Q: How does an antibody hold a mostly helical surface where charged side chains sit beside hydrophobic ones? It has to cover the greasy patches without burying polar groups unpaired. Our case is an HPt domain-containing protein from Negativicutes.

The target sequence is: MTVYRIQIDQELADLIPGFMENRNSDIIQLTAALQQEDYAKIMVVGHTLKGIGGGYGFPVITDLGAAIEQAAKDQDIDKAYELVAELKAYLQSVEIVYE

The starting antibody Fv is: VH: QVQLVQSGAEVKKPGASVKVSCKGSGYTFKNFYIHWVRQAPGQRLEWIGEIFPPKGSTKYNQKFKGRVTLTVDISASTAYMELSSLRSEDTAVYYCAREDIWDSIPNSLDIWGQGTLVTVSS VL: DVVMTQSPLSLPVTPGEPASISCRSSQSLLNTLGQNLLNWYLQKPGQSPQLLIYGASNRASGVPDRFSGSGSGTDFTLKISRVEAEDVGVYYCMQLLHEPLTFGQGTKVEIK

Predicted structure:
């Protein structure tokens, strides 16, 4: 796995554990939705990730969220699997540096 | 049943290259990372690198920098590891392993190939 | 490289008795999701490694409940509540958080 470093505003430090736990929940939901080919659920979670990534300053999450949403709109299950795998790898390897 | 089946043992001379294959079956090959790990006689297991089939993206242990190439053929459900400029200390059993990113949380290397002995001798 | 240190390196056991193996990591294996990226493997004589425990404490499918894992951060333990003859082999811990991925030296469990 590749270690990803990101700088986050120190004022957000108390919110980051909860933010990351919610991402773990998102991965669980996406994994189940992929197995069921539930494109509506994949699309909703992708859309949420796109918005939340911007709010916390995680551009990788924003970009992956947007791509996951688009893959669901396209009903491209192979691309959706690929993107969720990348999201999981990112979240498991990200190292947060507070500024 | 999920399994990884590797190519047979190889005997090589120093300076040669070896290419080991790893064929996956019983699962959707392209959705899982493949790792390569070796074990020299009497030594601990040593990670070589990983590959993600859809993008062909790789990560390598820097110890093998410039000597190892990981590739996949998705249509054949097969991963390959090529190690060049072989030395006697490269004598080892080489394993491929699947990373389960879907059913385990956190991820794990859950299915291993049977191993391929590569012997490097003059 | 993250150094994984196992203790003991050799563990002769009497069948039916408990066994305990320690694994220490030179860096924390706890990621930002609160997961410990630490696996345990058994390599039986002449076989490839098989997964026993993932995420420090979760038994892999088909692994008997006599195997349990515990620990967090840098200190981890594998326990076998009652060793059976089929449990002989070399046990490895592996960290999956830091590149390069690294293994412990192995703990050889054998029947005395």
């Amino acid at each position: 796995m590749t270690v990803y470093r990101i700088q986050i505003d120190q004022e957000l430090a108390d919110l980051i554990p909860g933010f990351m736990e919610n991402r773990n929940s998102d991965i669980i939901q996406l994994t189940a939705a992929l197995q069921q080919e539930d494109y509506a659920k994949i699309m909703v979670v992708g859309h949420t990730l796109k918005g939340i990534g911007g709010g916390y300053g995680f551009p990788v999450i924003t970009d992956l969220g947007a791509a996951i949403e688009q893959a669901a709109k396209d009903q491209d299950i192979d691309k959706a699997y690929e993107l969720v795998a990348e999201l999981k790898a990112y979240l498991q390897s990200v190292e947060i540096v507070y500024e | 049943q999920v399994q990884l089946v590797q190519s047979g043992a190889e005997v090589k001379k120093p300076g040669a290259s070896v290419k080991v294959s790893c064929k996956g079956s019983g699962y959707t090959f392209k959705n899982f990372y493949i790792h390569w790990v070796r074990q020299a006689p009497g030594q601990r297991l040593e990670w070589i690198g990983e590959i993600f089939p859809p993008k062909g993206s790789t990560k390598y242990n820097q110890k093998f920098k410039g000597r190892v190439t990981l590739t996949v053929d998705i249509s054949a459900s097969t991963a390959y590891m090529e190690l060049s400029s072989l030395r006697s200390e490269d004598t080892a059993v080489y394993y491929c392993a699947r990373e389960d990113i879907w059913d385990s949380i956190p991820n794990s290397l859950d299915i291993w190939g049977q191993g391929t002995l590569v012997t490097v001798s003059s | 490289d993250v150094v994984m240190t196992q203790s003991p390196l050799s563990l002769p056991v009497t069948p039916g008795e408990p066994a305990s193996i320690s694994c220490r990591s030179s860096q924390s294996l706890l990621n930002t999701l609160g997961q410990n990226l630490l696996n345990w493997y058994l390599q039986k004589p002449g076989q490839s490694p098989q997964l026993l425990i993932y995420g420090a404490s979760n038994r892999a499918s088909g692994v008997p409940d006599r195997f349990s894992g515990s620990g967090s951060g840098t200190d981890f333990t594998l326990k076998i509540s009652r060793v059976e003859a089929e449990d002989v082999g070399v046990y490895y811990c592996m960290q999956l958080l830091h590149e390069p991925l690294t293994f412990g030296q192995g703990t050889k469990v054998e029947i005395k």

A: Every structure and binding effect here is a model's prediction, with no experiment behind it. Numbering runs sequentially along each chain. Antibody residues are marked heavy-chain or light-chain, and unmarked residues are the target's. Each variant is made from the best design so far, the reference, and compared with it.

Q: What does light-chain threonine 32 to glutamate do?

A: The threonine, in CDR-L1, rests against the target's Ile96. The substitution is a predicted gain and becomes the reference. Glutamate touches Val94 as well as Ile96 and hydrogen-bonds to the Ile96 backbone, although light-chain Glu99 loses its packing on Met1. Its length probably lets it lie along this strand while reaching a backbone partner.

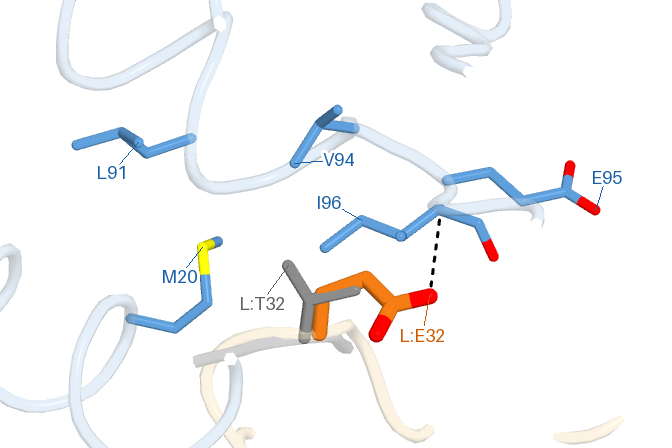
Light-chain threonine 32 (gray) to glutamate (orange), with the target's Val94, Glu95 and Ile96 in blue. Only one of the repeated predictions is pictured each time, with dashes for its possible hydrogen bonds; some don't hold up in repeat predictions, and the text doesn't count them.

Q: And heavy-chain isoleucine 101 to lysine?

A: This CDR-H3 isoleucine sits against Ala85, and its backbone hydrogen-bonds to Lys88. The predicted loss is large. No reliable pose emerges, so the cause is uncertain, but a positive charge beside the target's Lys88 may be repelled.

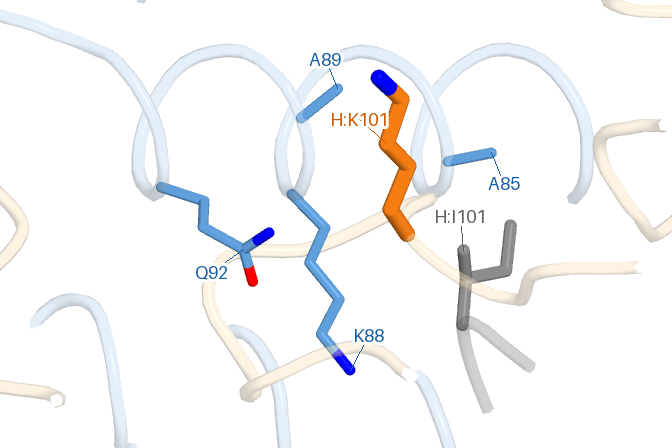
Heavy-chain isoleucine 101 to lysine, laid onto the reference pose beside the target's Ala85 and Lys88.

Q: What about light-chain asparagine 31 to tyrosine?

A: The asparagine, in CDR-L1, hydrogen-bonds to the backbone of Gln92. This variant is predicted to bind much more weakly and cannot be placed with confidence. A bulky ring may not fit where a short amide approaches the target's main chain.

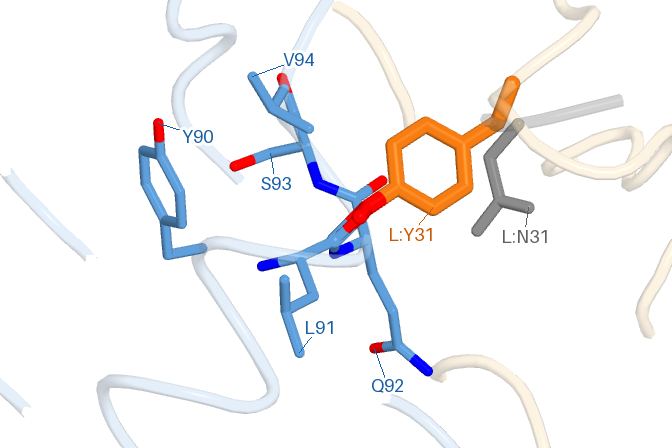
Light-chain asparagine 31 to tyrosine, near the target's Leu91, Gln92 and Ser93.

Q: How does light-chain leucine 33 to isoleucine fare?

A: The leucine, also in CDR-L1, lies against Met20, Asn24 and Leu91. The modelled interaction gets weaker. Isoleucine keeps those neighbours and adds a hydrogen bond from its backbone to Asn24, so the contacts do not explain the result. Branching nearer the backbone may suit this spot less well.

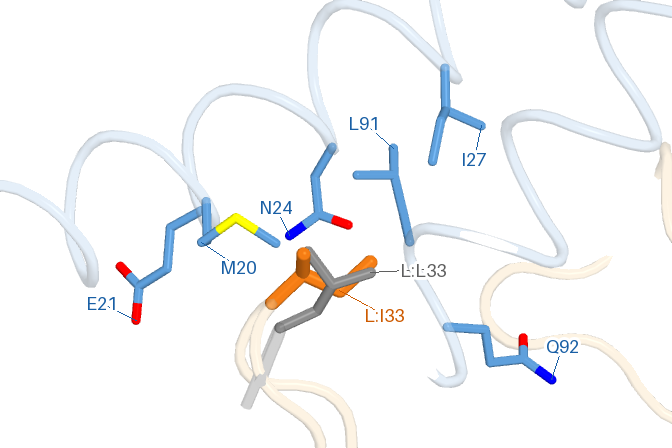
Light-chain leucine 33 to isoleucine, among the target's Met20, Asn24 and Leu91.

Q: What comes of light-chain glutamate 32 to isoleucine?

A: The glutamate spans Val94 and Ile96 and bonds to the latter's backbone. Replacing it is a predicted loss. Isoleucine touches Ile16, Met20 and Ile96 but gives up Val94 and the hydrogen bond, while light-chain Gln35 loses its bond to Asn24. The new hydrophobic contact apparently cannot replace the hold on the strand.

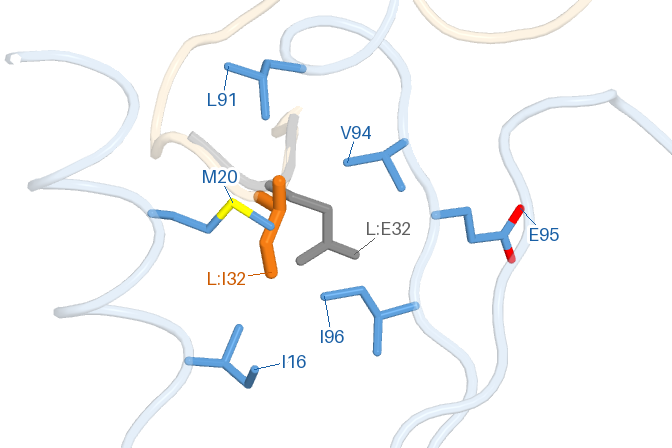
Light-chain glutamate 32 to isoleucine, with the target's Ile16, Met20, Val94 and Ile96.

Q: And light-chain glutamate 99 to glycine?

A: In the reference, this CDR-L3 residue only grazes Thr2. Predicted binding is essentially unchanged, and the glutamate stays. Glycine just brushes Met1, and the side chain it replaces seems to contribute little in this setting.

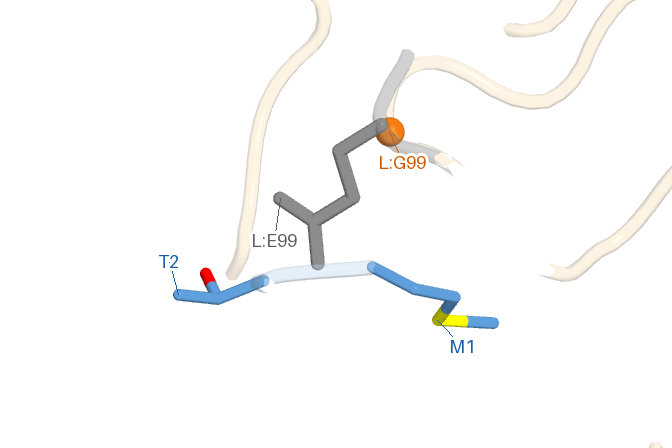
Light-chain glutamate 99 to glycine, beside the target's Met1 and Thr2.

Q: What happens with heavy-chain asparagine 31 to isoleucine?

A: The asparagine, in CDR-H1, leans on Tyr81. The variant is predicted to bind more weakly. Isoleucine still meets Tyr81; elsewhere, heavy-chain Tyr33 picks up Ala89 and heavy-chain Lys55 loses its packing on Glu82. It may be that isoleucine sacrifices polarity without reaching any new partner.

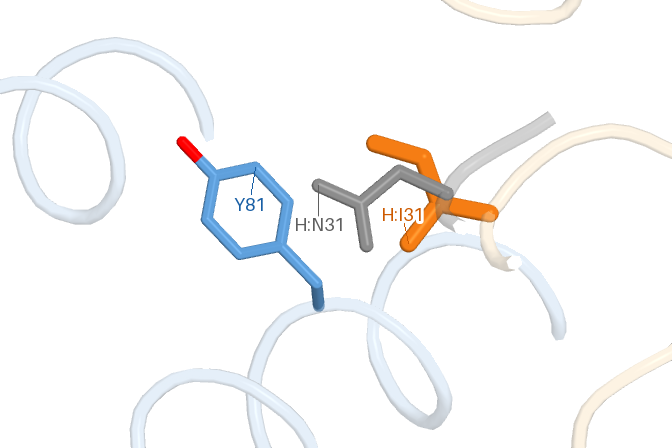
Heavy-chain asparagine 31 to isoleucine, next to the target's Tyr81.

Q: What about heavy-chain tryptophan 102 to phenylalanine?

A: This CDR-H3 tryptophan nestles among Leu34, Tyr81, Val84 and Ala85. The modelled interaction gets much weaker. Phenylalanine touches only Thr31 and Tyr81, though light-chain Glu99 regains Met1. The smaller ring probably underfills a hydrophobic patch between helices that the indole covers.

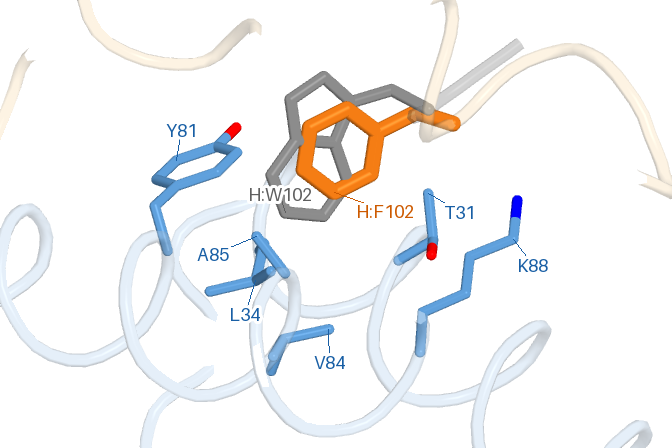
Heavy-chain tryptophan 102 to phenylalanine, amid the target's Thr31, Leu34, Tyr81, Val84 and Ala85.

Q: How does heavy-chain asparagine 107 to histidine turn out?

A: The asparagine, in CDR-H3, hydrogen-bonds to Lys88 and meets Gln92 through packing and a backbone hydrogen bond. The result is a large predicted loss. There is no trustworthy pose to inspect, but a rigid imidazole may be unable to reproduce the small amide's bonding geometry.

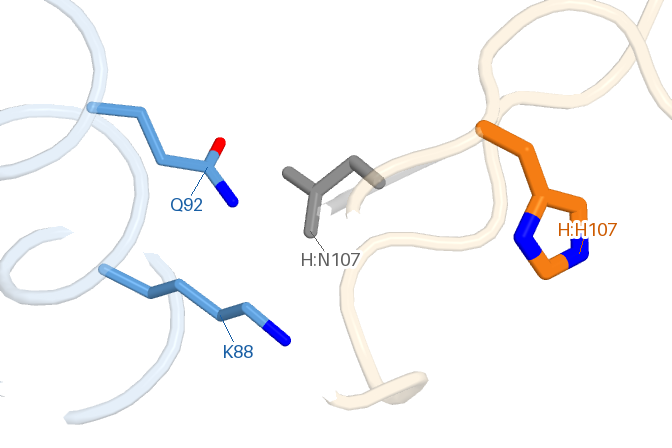
Heavy-chain asparagine 107 to histidine, with the target's Lys88 and Gln92.

Q: And heavy-chain asparagine 107 to glutamine?

A: Starting from the same contacts with Lys88 and Gln92, this variant is predicted to bind more weakly. Glutamine touches and hydrogen-bonds to Gln92 but drops the bond to Lys88, and heavy-chain Ile105 comes away from Ile28. The extra methylene probably carries the amide out of position for the lysine.

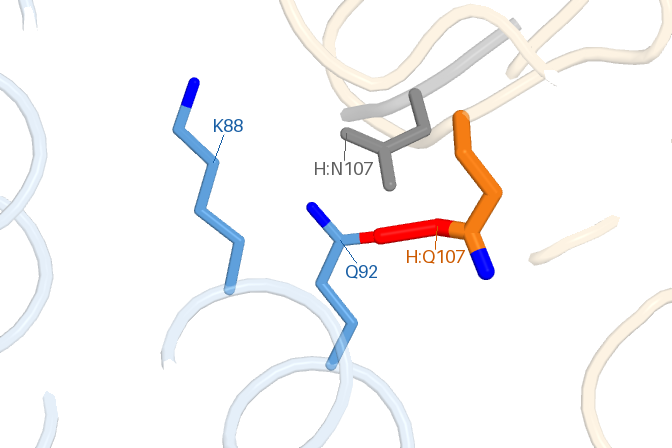
Heavy-chain asparagine 107 to glutamine, beside the target's Lys88 and Gln92.

Q: What does heavy-chain isoleucine 101 to threonine do?

A: The isoleucine has its side chain on Ala85 and its backbone bonded to Lys88. The modelled interaction stays about level, so the reference keeps isoleucine. Threonine preserves those contacts and also rests against Lys88, while heavy-chain Tyr33 reaches Ala89. A neutral, branched side chain seems sufficient here, perhaps because the hydrogen bond comes from the main chain.

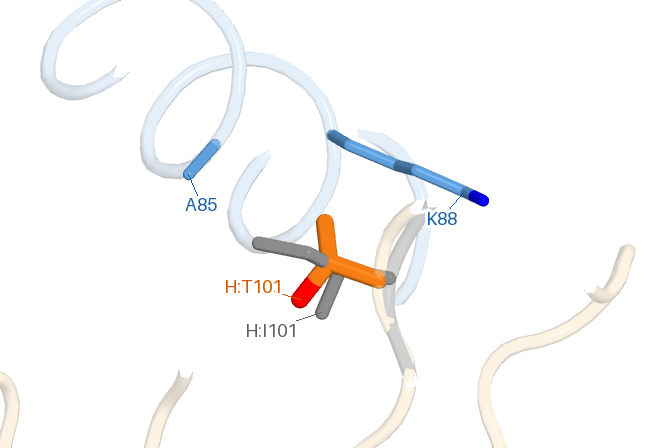
Heavy-chain isoleucine 101 to threonine, near the target's Ala85 and Lys88.

Q: What about light-chain glutamate 32 to aspartate?

A: The glutamate lies along Val94 and Ile96, bonded to the Ile96 backbone. Shortening it brings a large predicted loss. Aspartate retains the bond and the Ile96 contact but no longer touches Val94. That suggests reach matters more than charge alone, although the contacts hardly account for so steep a drop.

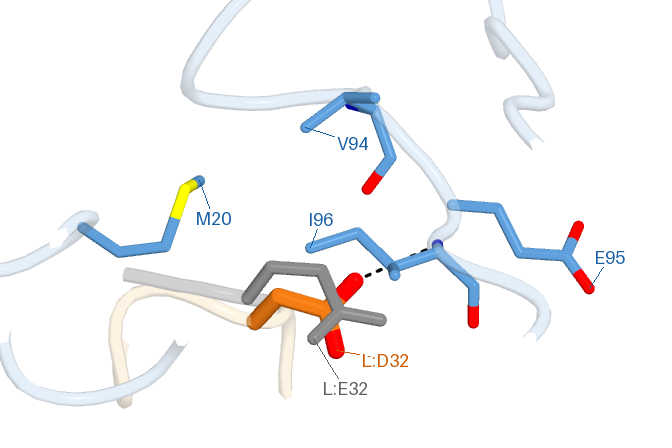
Light-chain glutamate 32 to aspartate, alongside the target's Val94, Glu95 and Ile96.

Q: How does heavy-chain proline 54 to lysine fare?

A: The proline, in CDR-H2, sits against Glu82. The variant is predicted to bind far more weakly. It has no dependable pose, leaving the cause unclear. Nearby acids might seem to invite a lysine, but they may not repay the cost of stripping water from its charge.

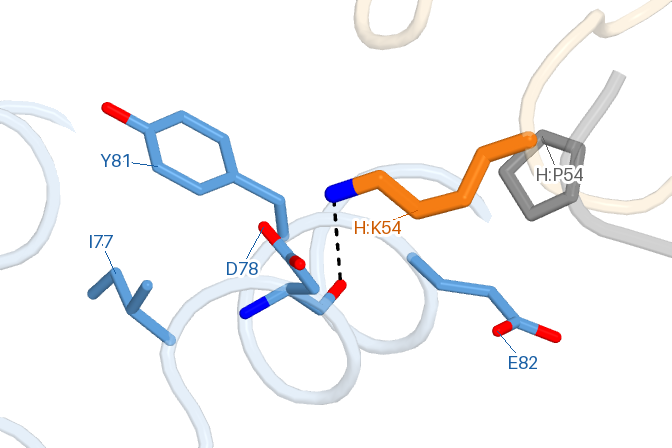
Heavy-chain proline 54 to lysine, near the target's Asp78, Tyr81 and Glu82.

Q: And heavy-chain asparagine 31 to tyrosine?

A: The asparagine's partner is Tyr81. Here the modelled interaction gets stronger, and the variant becomes the reference. Tyrosine keeps that contact and extends to Asp78, touching it and forming a hydrogen bond. A ring tipped with a hydroxyl probably serves both the aromatic and the acidic neighbour, which isoleucine cannot do.

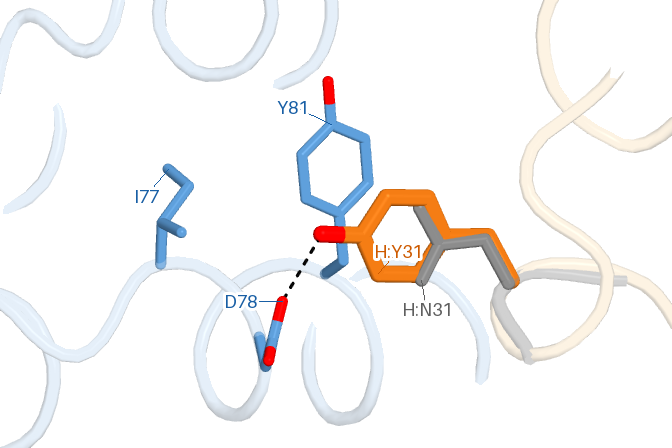
Heavy-chain asparagine 31 to tyrosine, with the target's Ile77, Asp78 and Tyr81.

Q: What comes of heavy-chain phenylalanine 52 to tyrosine?

A: This CDR-H2 ring lies across Glu82, Ala85 and Glu86. The substitution is a predicted loss. Tyrosine stays on Glu82 and Ala85 and hydrogen-bonds to the Glu82 backbone, but loses Glu86. Accommodating the hydroxyl may shift the ring at a cost the new bond does not cover.

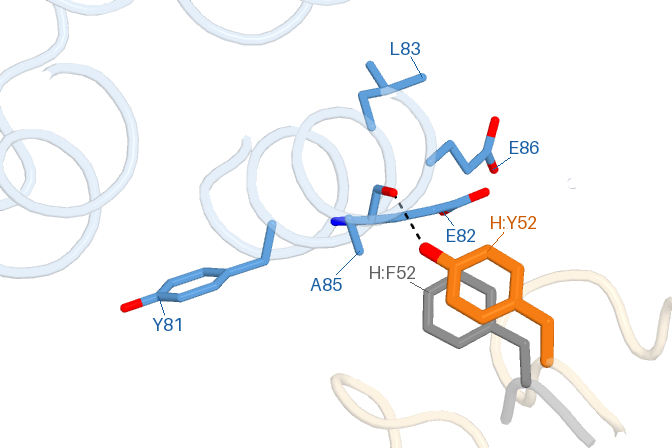
Heavy-chain phenylalanine 52 to tyrosine, by the target's Glu82, Ala85 and Glu86.

Q: What about heavy-chain proline 54 to leucine?

A: The proline touches just Glu82. This variant is predicted to bind more tightly and takes over as the reference. Leucine reaches Asp78 as well as Glu82. Elsewhere, heavy-chain Trp102 gains Thr31 and light-chain Asn31 settles against Gln92, while heavy-chain Lys59 loses Met1 and heavy-chain Asn107 loses its packing and backbone bond with Gln92. A medium-sized neutral side chain probably covers the helix better, though those wider shifts may contribute.

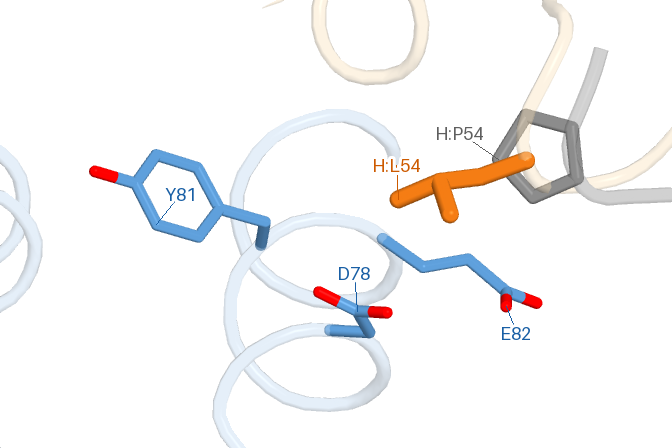
Heavy-chain proline 54 to leucine, beside the target's Asp78, Tyr81 and Glu82.

Q: And heavy-chain leucine 54 to phenylalanine?

A: The leucine rests on Asp78 and Glu82. With phenylalanine, the modelled interaction gets much weaker. The ring touches the same residues, heavy-chain Asn107 regains its backbone bond to Gln92, and light-chain Glu99 loses a bond to Thr2. These changes do not explain a loss of that size; the ring may simply be too large or rigid.

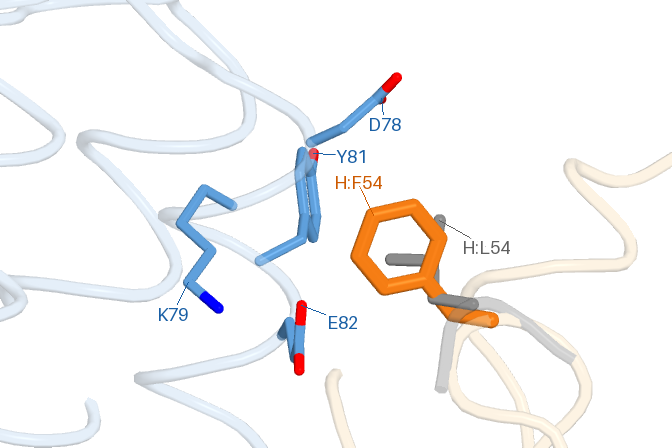
Heavy-chain leucine 54 to phenylalanine, near the target's Asp78, Lys79, Tyr81 and Glu82.

Q: What does heavy-chain proline 106 to tyrosine do?

A: This CDR-H3 proline makes only glancing contact with Gln92. The substitution is a predicted gain and is carried forward. The tyrosine's backbone hydrogen-bonds to Lys88. New packing joins heavy-chain Leu54 to Tyr81, heavy-chain Ile101 to Lys88 and heavy-chain Ile105 to Asn24, while heavy-chain Phe52 loses its packing on Glu82 and light-chain Leu33 its packing on Asn24. The benefit may owe more to the loop resettling without proline than to the aromatic ring.

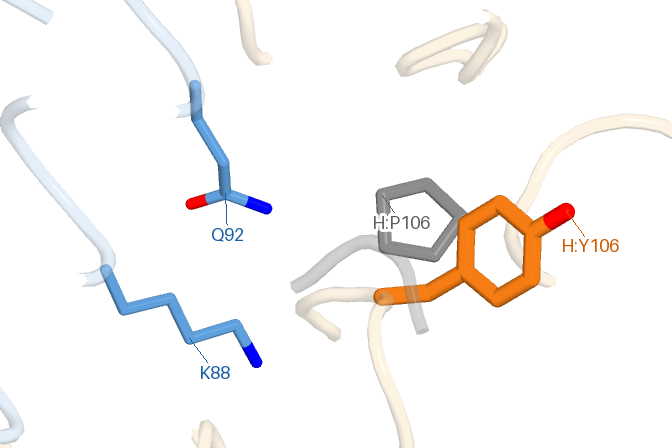
Heavy-chain proline 106 to tyrosine, with the target's Lys88 and Gln92.

Q: Which design is best overall?

A: It combines light-chain threonine 32 to glutamate with three heavy-chain substitutions: asparagine 31 to tyrosine, proline 54 to leucine and proline 106 to tyrosine. It is predicted to bind far more tightly than the start, and its interface is modelled with confidence.

Its sequence is: VH: QVQLVQSGAEVKKPGASVKVSCKGSGYTFKYFYIHWVRQAPGQRLEWIGEIFPLKGSTKYNQKFKGRVTLTVDISASTAYMELSSLRSEDTAVYYCAREDIWDSIYNSLDIWGQGTLVTVSS VL: DVVMTQSPLSLPVTPGEPASISCRSSQSLLNELGQNLLNWYLQKPGQSPQLLIYGASNRASGVPDRFSGSGSGTDFTLKISRVEAEDVGVYYCMQLLHEPLTFGQGTKVEIK

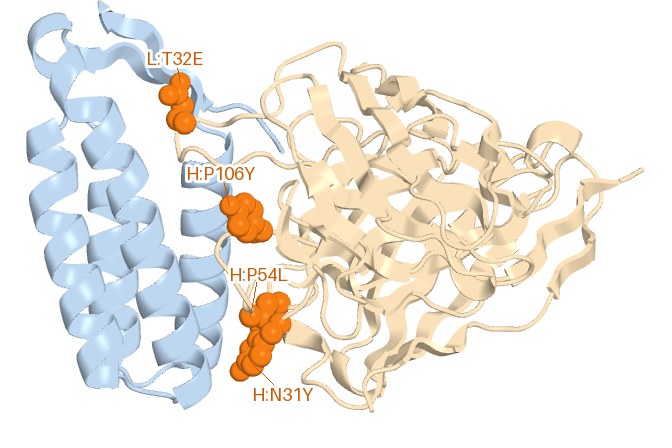
The whole final complex, with the target pale blue, the antibody pale orange and the side chains that differ from the start as orange spheres.

Q: So what does this target want from a binder?

A: In CDR-H3, the predictions favor tryptophan at heavy-chain 102, covering the patch formed by Leu34, Tyr81, Val84 and Ala85. They also favor surrounding the target's Lys88 with hydrogen-bond partners: the short amide of heavy-chain Asn107 and the loop's backbone, helped by tyrosine in place of proline at heavy-chain 106. Heavy-chain 101 accepts either isoleucine or threonine.

Along the helix from Asp78 to Glu86, they favor neutral side chains of fitting shape: tyrosine at heavy-chain 31, phenylalanine at heavy-chain 52 and leucine at heavy-chain 54. In CDR-L1, they favor light-chain Asn31 and Glu32 for reaching the target's backbone, and light-chain Leu33 against Met20 and Leu91. The side chain at light-chain 99 appears to matter little.

The predictions argue against lysine at heavy-chain 54 or 101, and against the rings tried at light-chain 31, heavy-chain 54 and heavy-chain 107. They also discourage assuming that a similar residue will do: shortening light-chain Glu32, lengthening heavy-chain Asn107 or shrinking heavy-chain Trp102 preserves the general chemistry, yet each weakens the modelled interaction.